# Designing a nanobody against a conjugal transfer protein

Our target is a conjugal transfer protein from Nocardioides albidus, or possibly one domain of it.

Target sequence: MARHPATPTHLSDMQSRHMRITMKRRAWEAIRSEVAAAPDDLETGGILLGKDTNGGVTISVAGDPGPNAVHEPTRFLRDLNHAQRVAAAGWEHDQSVWVGEWHTHPRSNPVPSPIDIDSYLRHLADDELEFDCFISIIVSPSYEPAVAACWVVTRDAATLTPLTIESDTA

Starting nanobody, numbered sequentially along the chain: DVQLQESGGGLVQAGGSLRLSCAASGSISSLYSIGWWRQAPGKEREFVARIASGGATELADSVKGRFTISIDSAENTLALQMNRLKPEDTAVYYCFAFSSRFYWGQGTQVTVSS

In silico complex, binder last:
Amino acid sequence: MARHPATPTHLSDMQSRHMRITMKRRAWEAIRSEVAAAPDDLETGGILLGKDTNGGVTISVAGDPGPNAVHEPTRFLRDLNHAQRVAAAGWEHDQSVWVGEWHTHPRSNPVPSPIDIDSYLRHLADDELEFDCFISIIVSPSYEPAVAACWVVTRDAATLTPLTIESDTA
Amino acid sequence: DVQLQESGGGLVQAGGSLRLSCAASGSISSLYSIGWWRQAPGKEREFVARIASGGATELADSVKGRFTISIDSAENTLALQMNRLKPEDTAVYYCFAFSSRFYWGQGTQVTVSS
Repeated sequence: MARHPATPTHLSDMQSRHMRITMKRRAWEAIRSEVAAAPDDLETGGILLGKDTNGGVTISVAGDPGPNAVHEPTRFLRDLNHAQRVAAAGWEHDQSVWVGEWHTHPRSNPVPSPIDIDSYLRHLADDELEFDCFISIIVSPSYEPAVAACWVVTRDAATLTPLTIESDTA
Repeated sequence: DVQLQESGGGLVQAGGSLRLSCAASGSISSLYSIGWWRQAPGKEREFVARIASGGATELADSVKGRFTISIDSAENTLALQMNRLKPEDTAVYYCFAFSSRFYWGQGTQVTVSS
């Protein structure tokens, strides 16, 4: 059963295999802004917050990395305390919960690396996190234009899923 | 679907070599990546090596310079050549493939004696 936590808990128990993933314009712009500001050879990223909507998830917040994140050419480790503050603010604002993460591949395609897959599986295996699925958005800024891929991850698959950016006027 | 079967594990003295093979049922060219993971008793599974669909290879820092990963397209097999083996390399080695689904082999034991 879902609870009313001080921090994000998990996605709804909706099945992941044909989920629709929508992102609010401002969350997408936060990603683009961070990518533009980051060194072009180091990974950056943050958490994703959102809510269940009609057989899918709408992402309302893309967190920034925070001051204590680790940025490496092939690895990003989020600033845990900062991510917790982002999650708490999202919950307080609109009851959005932790649904996944985003990060960059500065010099490679937007396909999950072995490190990414290991991280996804650890999150999905952690009973206290209660993810039925985990959303990962990987941005490859070396492409022109930059390419983003949205992955809906379960214990047995990472499925490339269309990402719809929600219009502010709709 | 892809099925993966490992072979070539065994017991070897430190400093020795082994060659692991992973036979794949199905086309390797359709995978995002194929590679090797290992798990020692009481430890979490860890990445060893992979080949991505573009042919790029990646090895864990702990095995760089000692292990080589390759594909034999004629046999539809993935190989891991392991040289200068150390007792710390003792583990079950799993073949792993990713195309959307995650495919795991059953594993093959490698034991490096001091």

Every structure and binding effect we discuss is a computational prediction, not a measurement.

## Candidate 1: Y32G and S100F

If Y32G and S100F go ahead, the baseline, our best design so far, is predicted to remain the far better binder. In the nanobody, Tyr32 of CDR1 rests against target Val111 and Trp151, while Ser100 of CDR3 shares a backbone hydrogen bond with target Ala158. With a ring removed at one position and added at the other, the candidate has no reliable pose. We can't tell which substitution is responsible.

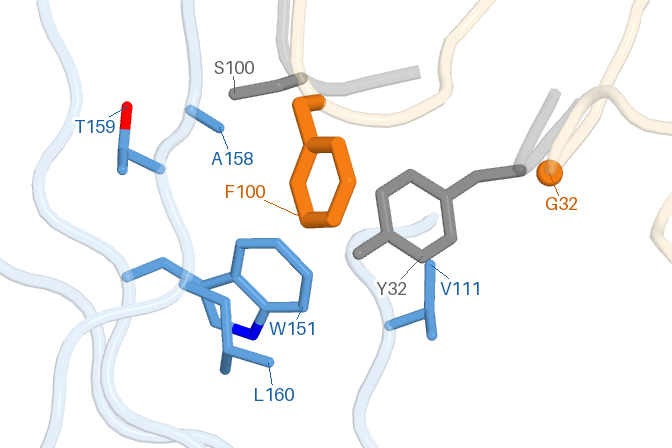
Y32G and S100F near target Val111, Trp151 and Ala158, with old side chains in gray, new ones in orange and target residues in blue. These views use one predicted model apiece and draw its polar contacts as dashes; some don't hold up in repeat predictions, and the text doesn't count them.

## Candidate 2: F98Y and F102L

Against the baseline, F98Y with F102L likely loses on predicted binding, and heavily. Both positions are in CDR3. Phe98 meets target Pro112, Ile117 and Ala158, and Phe102 nestles among target Ile117, Leu121, Val153 and residues 155 to 158. The candidate cannot be placed with confidence. A hydroxyl may be unwelcome on that nonpolar patch, or leucine may be a poor replacement for a flat ring.

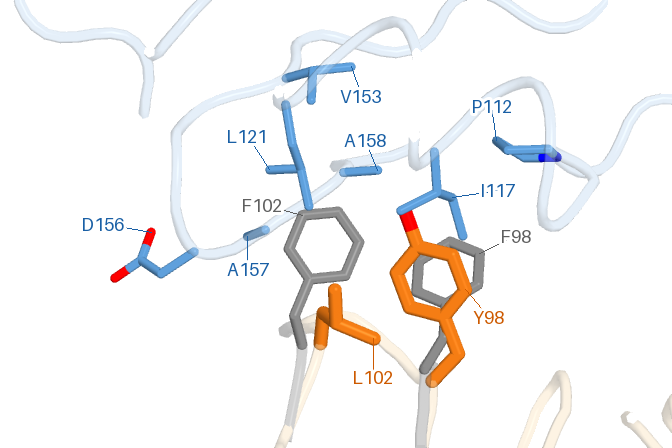
F98Y and F102L, overlaid on the baseline pose, with target Pro112, Ile117, Leu121 and Ala158.

## Candidate 3: E58W

Here's what E58W does to this binder: it sharply lowers predicted affinity. Glu58, in CDR2, only grazes target Pro114, yet with tryptophan there, no convincing complex emerges. The large indole might crowd the interface, but so light a contact doesn't explain the result.

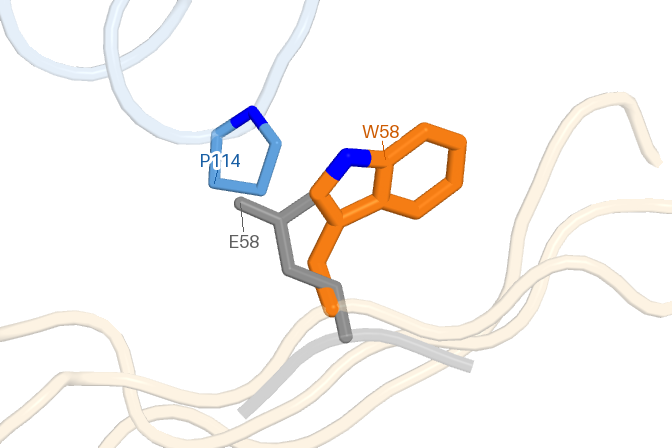
E58W beside target Pro114.

## Candidate 4: R101K

If we make R101K, we expect the baseline to be roughly matched as a binder. Arg101, in CDR3, brushes target Asp156 and Ala157, and lysine does the same with the same positive charge. Elsewhere, nanobody Glu44 adds some packing against its salt-bridge partner, target Arg122. With no clear gain, we keep the starting design.

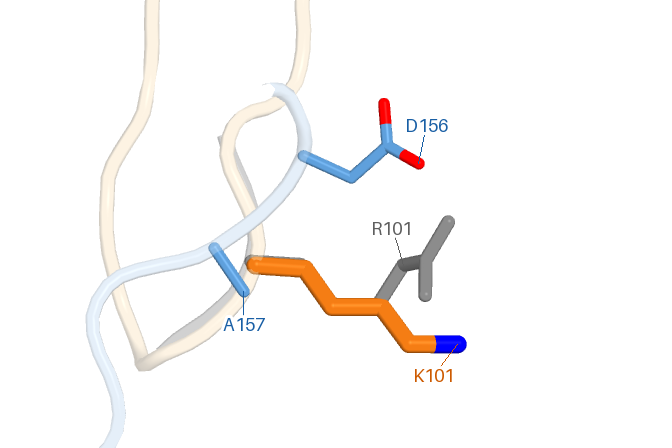
R101K beside target Asp156 and Ala157.

## Candidate 5: F98W and R101K

Against the baseline, F98W with R101K likely wins on predicted binding. Nanobody Trp98 keeps the old contacts with target Pro112, Ile117 and Ala158, and also reaches Val111 and Trp151. Our Lys101 stays peripheral. In the framework, Glu44 gains packing and Arg45 a backbone hydrogen bond, both with target Arg122.

We've just seen R101K change little alone, so the credit probably goes to tryptophan, whose broader ring covers more nonpolar surface. Both substitutions enter the baseline.

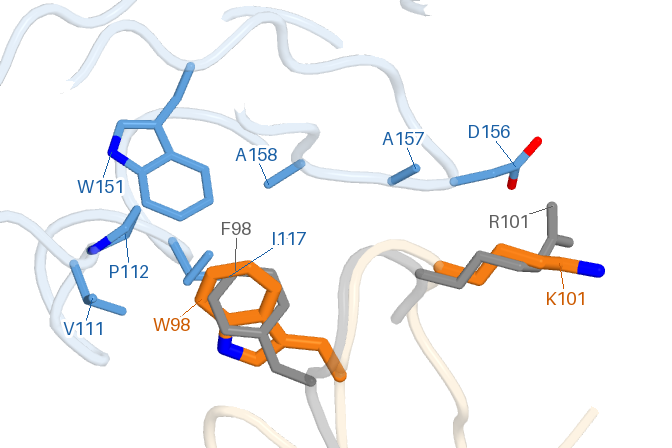
F98W and R101K with target Val111, Pro112, Ile117, Trp151 and Asp156.

## Candidate 6: S100R and F102I

Here's what S100R and F102I do together: they greatly lower computed affinity. Our Ser100 now hydrogen-bonds to target Thr159 as well as Ala158, and our Phe102 has both its ring contacts and a backbone bond to target Asp156. With a long, charged arginine and a branched isoleucine, no dependable pose remains. Either could disturb this close backbone pairing, and we keep neither.

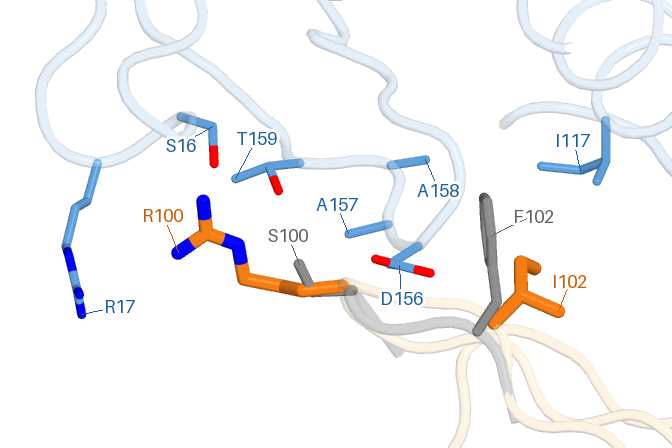
S100R and F102I, overlaid on the baseline pose, with target Arg17, Ile117, Asp156, Ala158 and Thr159.

## Candidate 7: Y32L and W98L

If Y32L and W98L go ahead, the baseline is predicted to stay much the better binder. Nanobody Tyr32 and Trp98 both lean on target Val111 and Trp151, and Trp98 extends across to target Ile117. With two leucines, the nanobody's placement becomes uncertain. Perhaps too little of the patch is covered, though this pair alone can't tell us which ring is missed.

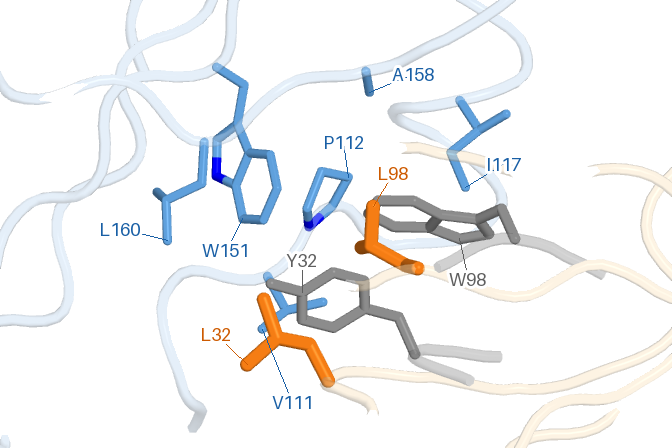
Y32L and W98L with target Val111, Pro112, Ile117 and Trp151.

## Candidate 8: F102P

Against the baseline, F102P likely loses by a wide margin on modelled binding. The pose changes, and nanobody Pro102 lands on target Ala88 and Trp91, with none of the phenylalanine's old partners. Proline has no aromatic ring to lay against target Ile117 and Leu121, has no backbone NH to donate, and constrains the loop. Any of these could undo the original fit.

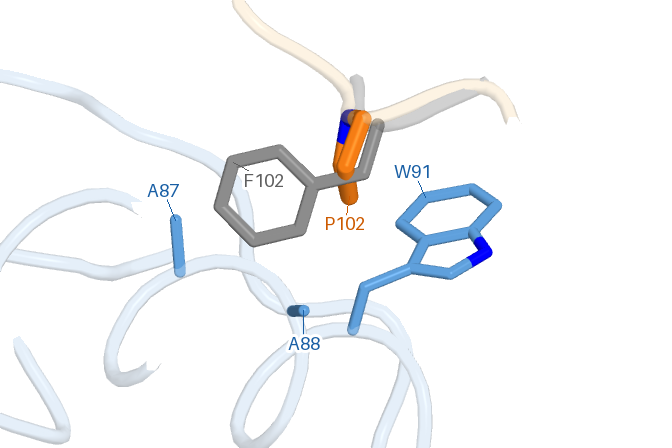
F102P with target Ala87, Ala88 and Trp91, the baseline binder overlaid on the candidate's pose.

## Candidate 9: Y32L

Here's what Y32L does on its own: it raises predicted affinity. Leucine only skims target Val111 and Trp151, where tyrosine packed. Meanwhile, our Ser100 gains another hydrogen bond to the backbone of target Ala158, and our Phe102 loses touch with target Val153. The smaller residue may let CDR3 settle differently, though the contacts don't establish that.

Y32L joins the baseline. Now think back to candidate 7: it differs from this design only by W98L, which points to the missing tryptophan as its problem.

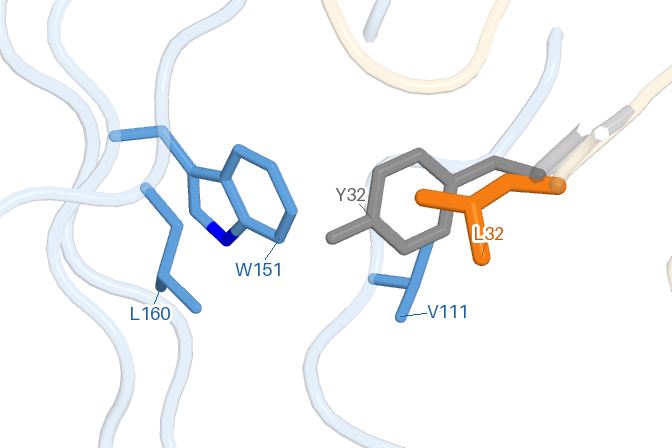
Y32L with target Val111, Trp151 and Leu160.

## Candidate 10: S100D

If S100D goes ahead, we expect the baseline to bind far better than the candidate. Aspartate keeps the backbone pairing with target Ala158 and the bond to target Thr159, which it also packs against, but loses serine's extra bond to Ala158. Our Trp98 gains a bond to that backbone, and our Phe102 regains target Val153. However, nanobody Phe96 and Trp98 both come off target Ile117. Accommodating the carboxylate seems to cost central hydrophobic packing.

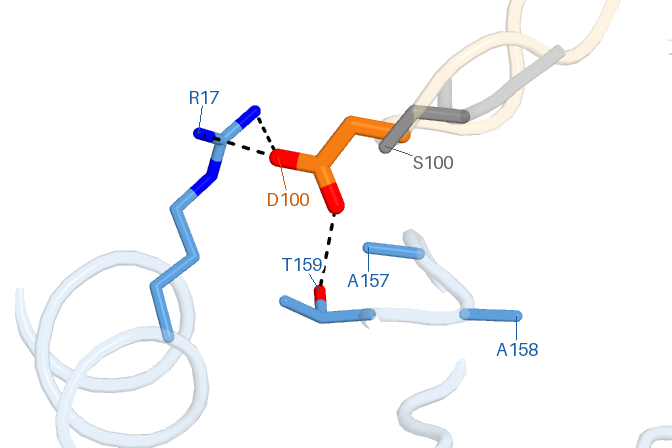
S100D with target Arg17, Ala157, Ala158 and Thr159.

## Candidate 11: R50Y

Against the baseline, R50Y likely loses on predicted binding. Arg50, in CDR2, lies against target Pro114, and so does tyrosine. Farther off, our Phe102 recovers target Val153, while our Ser100 drops its bond to target Thr159. The rigid ring finds no new partner and may fit awkwardly, but the contacts give no clear cause. The baseline stands.

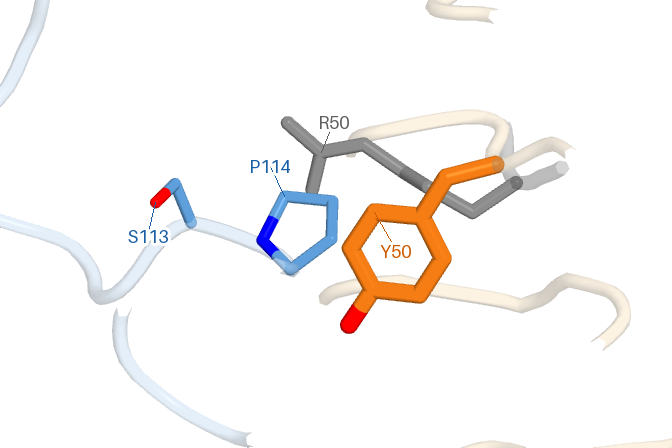
R50Y beside target Ser113 and Pro114.

## Candidate 12: F96I and S100L

Here's what F96I and S100L do to this binder: they lower modelled affinity steeply. Phe96, in CDR3, sits on target Ile117, and our Ser100 bonds to target Ala158 and Thr159. The candidate gives no trustworthy pose. Isoleucine has less reach than phenylalanine, and leucine's side chain cannot hydrogen-bond, so either might contribute.

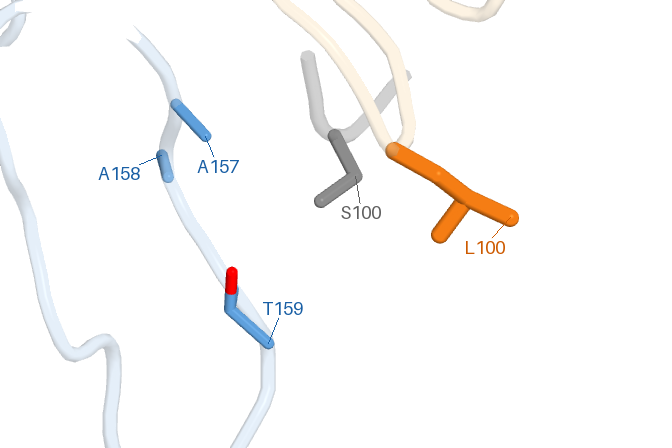
S100L, overlaid on the baseline pose, with target Ala157, Ala158 and Thr159.

## Candidate 13: S100W

If we make S100W, the baseline is predicted to remain the better binder by far. Serine's bonds to target Ala158 and Thr159 give way to a complex we can't model reliably. This time a bulky residue at nanobody position 100 is tested alone, and the result suggests that an indole doesn't suit a spot where two backbones run so close.

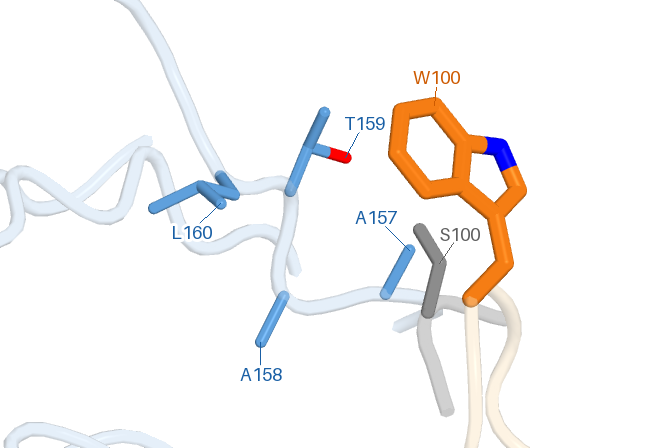
S100W, overlaid on the baseline pose, with target Ala157, Ala158, Thr159 and Leu160.

## Candidate 14: S100G

Against the baseline, S100G likely loses badly on computed binding. Glycine preserves the backbone pairing with target Ala158 but gives up serine's other bonds, to target Ala158 and Thr159. A new bond from our Trp98 to the Ala158 backbone apparently doesn't compensate. So being small isn't enough. Serine probably contributes through its hydroxyl, and may keep the loop less flexible than glycine does.

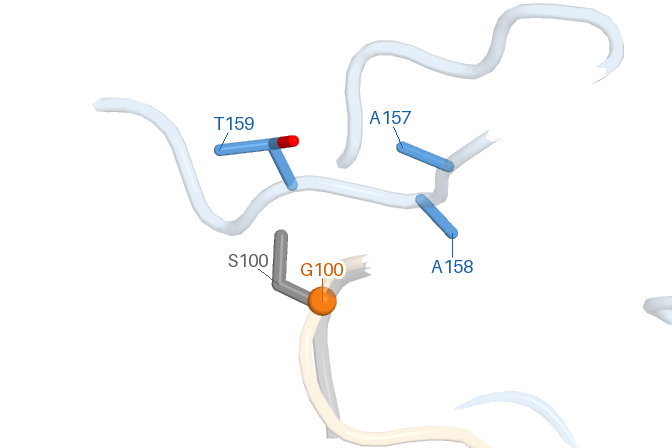
S100G with target Ala157, Ala158 and Thr159.

## Candidate 15: R50A

Here's what R50A does to this binder: it raises predicted affinity. Alanine still touches target Pro114, and the gains appear in our framework: Trp37 hydrogen-bonds to target Asp118, and Phe47 now reaches target Ile115 and Asp118. Trimming the side chain plausibly lets this face approach the target helix, as bulky tyrosine would not.

Our Ser100 again loses its bond to target Thr159, so that loss alone is unlikely to explain candidate 11. We carry R50A forward.

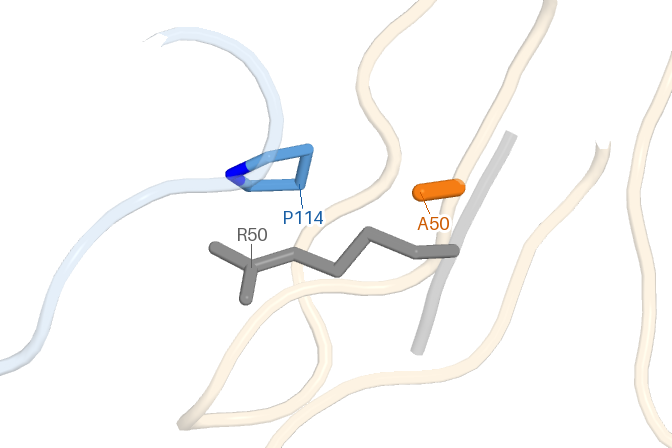
R50A beside target Pro114.

## Candidate 16: A52I and W98F

If A52I and W98F go ahead, we expect the baseline to be the better binder. In CDR2, Ile52 touches target Pro114 just as alanine does. Our Phe98 holds target Ile117 and Ala158 but lets go of Val111, Pro112 and Trp151. Nanobody Ser53 also loses target Asn109 and Val111, and our Ser100 its extra bond to target Ala158. This fits the earlier preference for tryptophan, although A52I may share the blame.

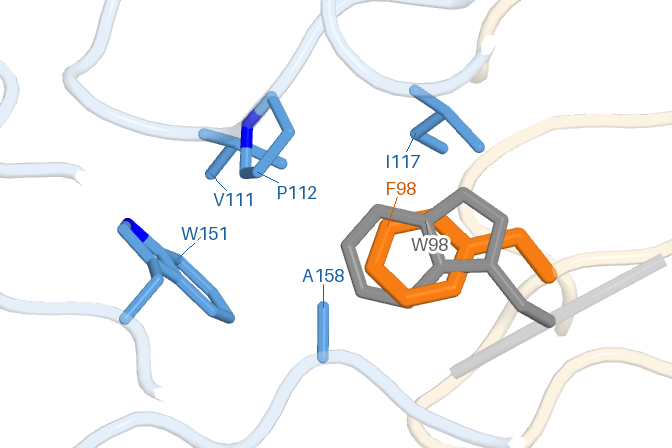
W98F with target Val111, Pro112, Ile117, Trp151 and Ala158.

## Candidate 17: S100N and F102Y

Against the baseline, S100N with F102Y likely loses heavily on predicted binding. Our Tyr102 adds hydrogen bonds to the backbone of target Thr154, Ala157 and Ala158, but loses Val153. Our Asn100 trades the extra bond to target Ala158 for one to Thr159, and framework Trp104 leaves target Leu121.

Notice that more hydrogen bonds don't guarantee a better design. Burying polar groups has a cost, and the lost packing may matter too, but we can't separate the two substitutions. Neither is kept.

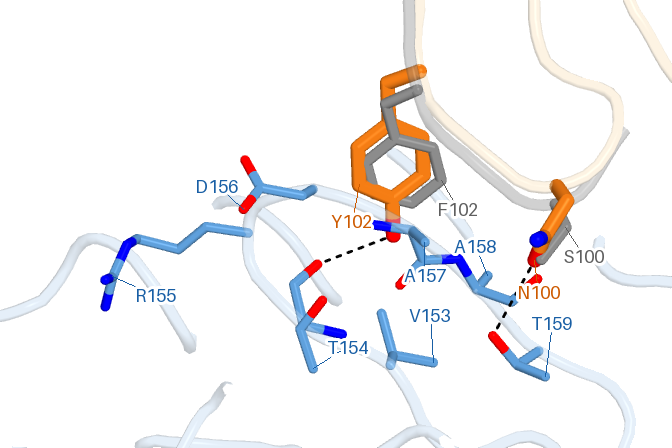
S100N and F102Y with target Val153, Thr154, Ala157, Ala158 and Thr159.

## What this target wants from a binder

Our best design is candidate 15, which carries Y32L, R50A, F98W and R101K and is predicted to bind far better than the start, with a confidently modelled interface.

Final nanobody: DVQLQESGGGLVQAGGSLRLSCAASGSISSLLSIGWWRQAPGKEREFVAAIASGGATELADSVKGRFTISIDSAENTLALQMNRLKPEDTAVYYCFAWSSKFYWGQGTQVTVSS

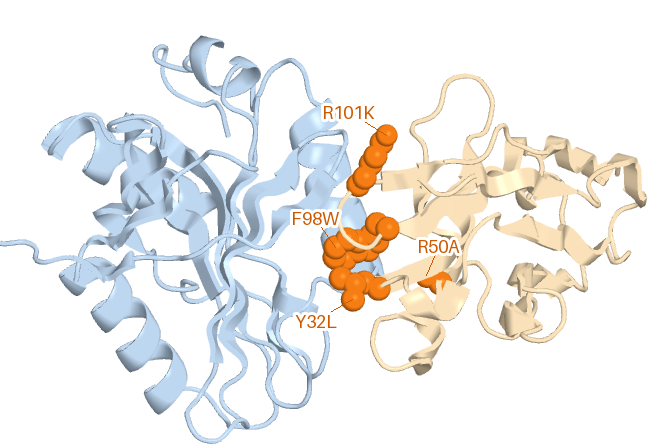
The whole final complex, with the target in pale blue, the nanobody in pale orange and the side chains changed from the start as orange spheres.

The predictions favor an aromatic CDR3 gathered around target Ile117. Nanobody Trp98 has the clearest support, reaching across to target Val111 and Trp151. Our Phe102 lies between the target helix and residues 153 to 158, and our Phe96 adds packing, though it was never changed alone. At nanobody position 100 they favor serine, compact and able to hydrogen-bond where the loop pairs with target Ala158.

Around that core, they favor a small alanine at nanobody position 50, with framework Trp37 and Phe47 against target Pro114 and Asp118. Our Glu44 forms a salt bridge with target Arg122, our Ser53 bonds to target Asn109, and our Trp104 covers target Leu121, all untested by substitution. On the nanobody's edges, leucine beats tyrosine at 32, and either lysine or arginine serves at 101.

What should a binder avoid? The predictions argue against shrinking Trp98, replacing Ser100, and putting proline at 102, tyrosine at 50 or tryptophan at 58. Other replacements for Phe102 also fare poorly, though we see them only in pairs.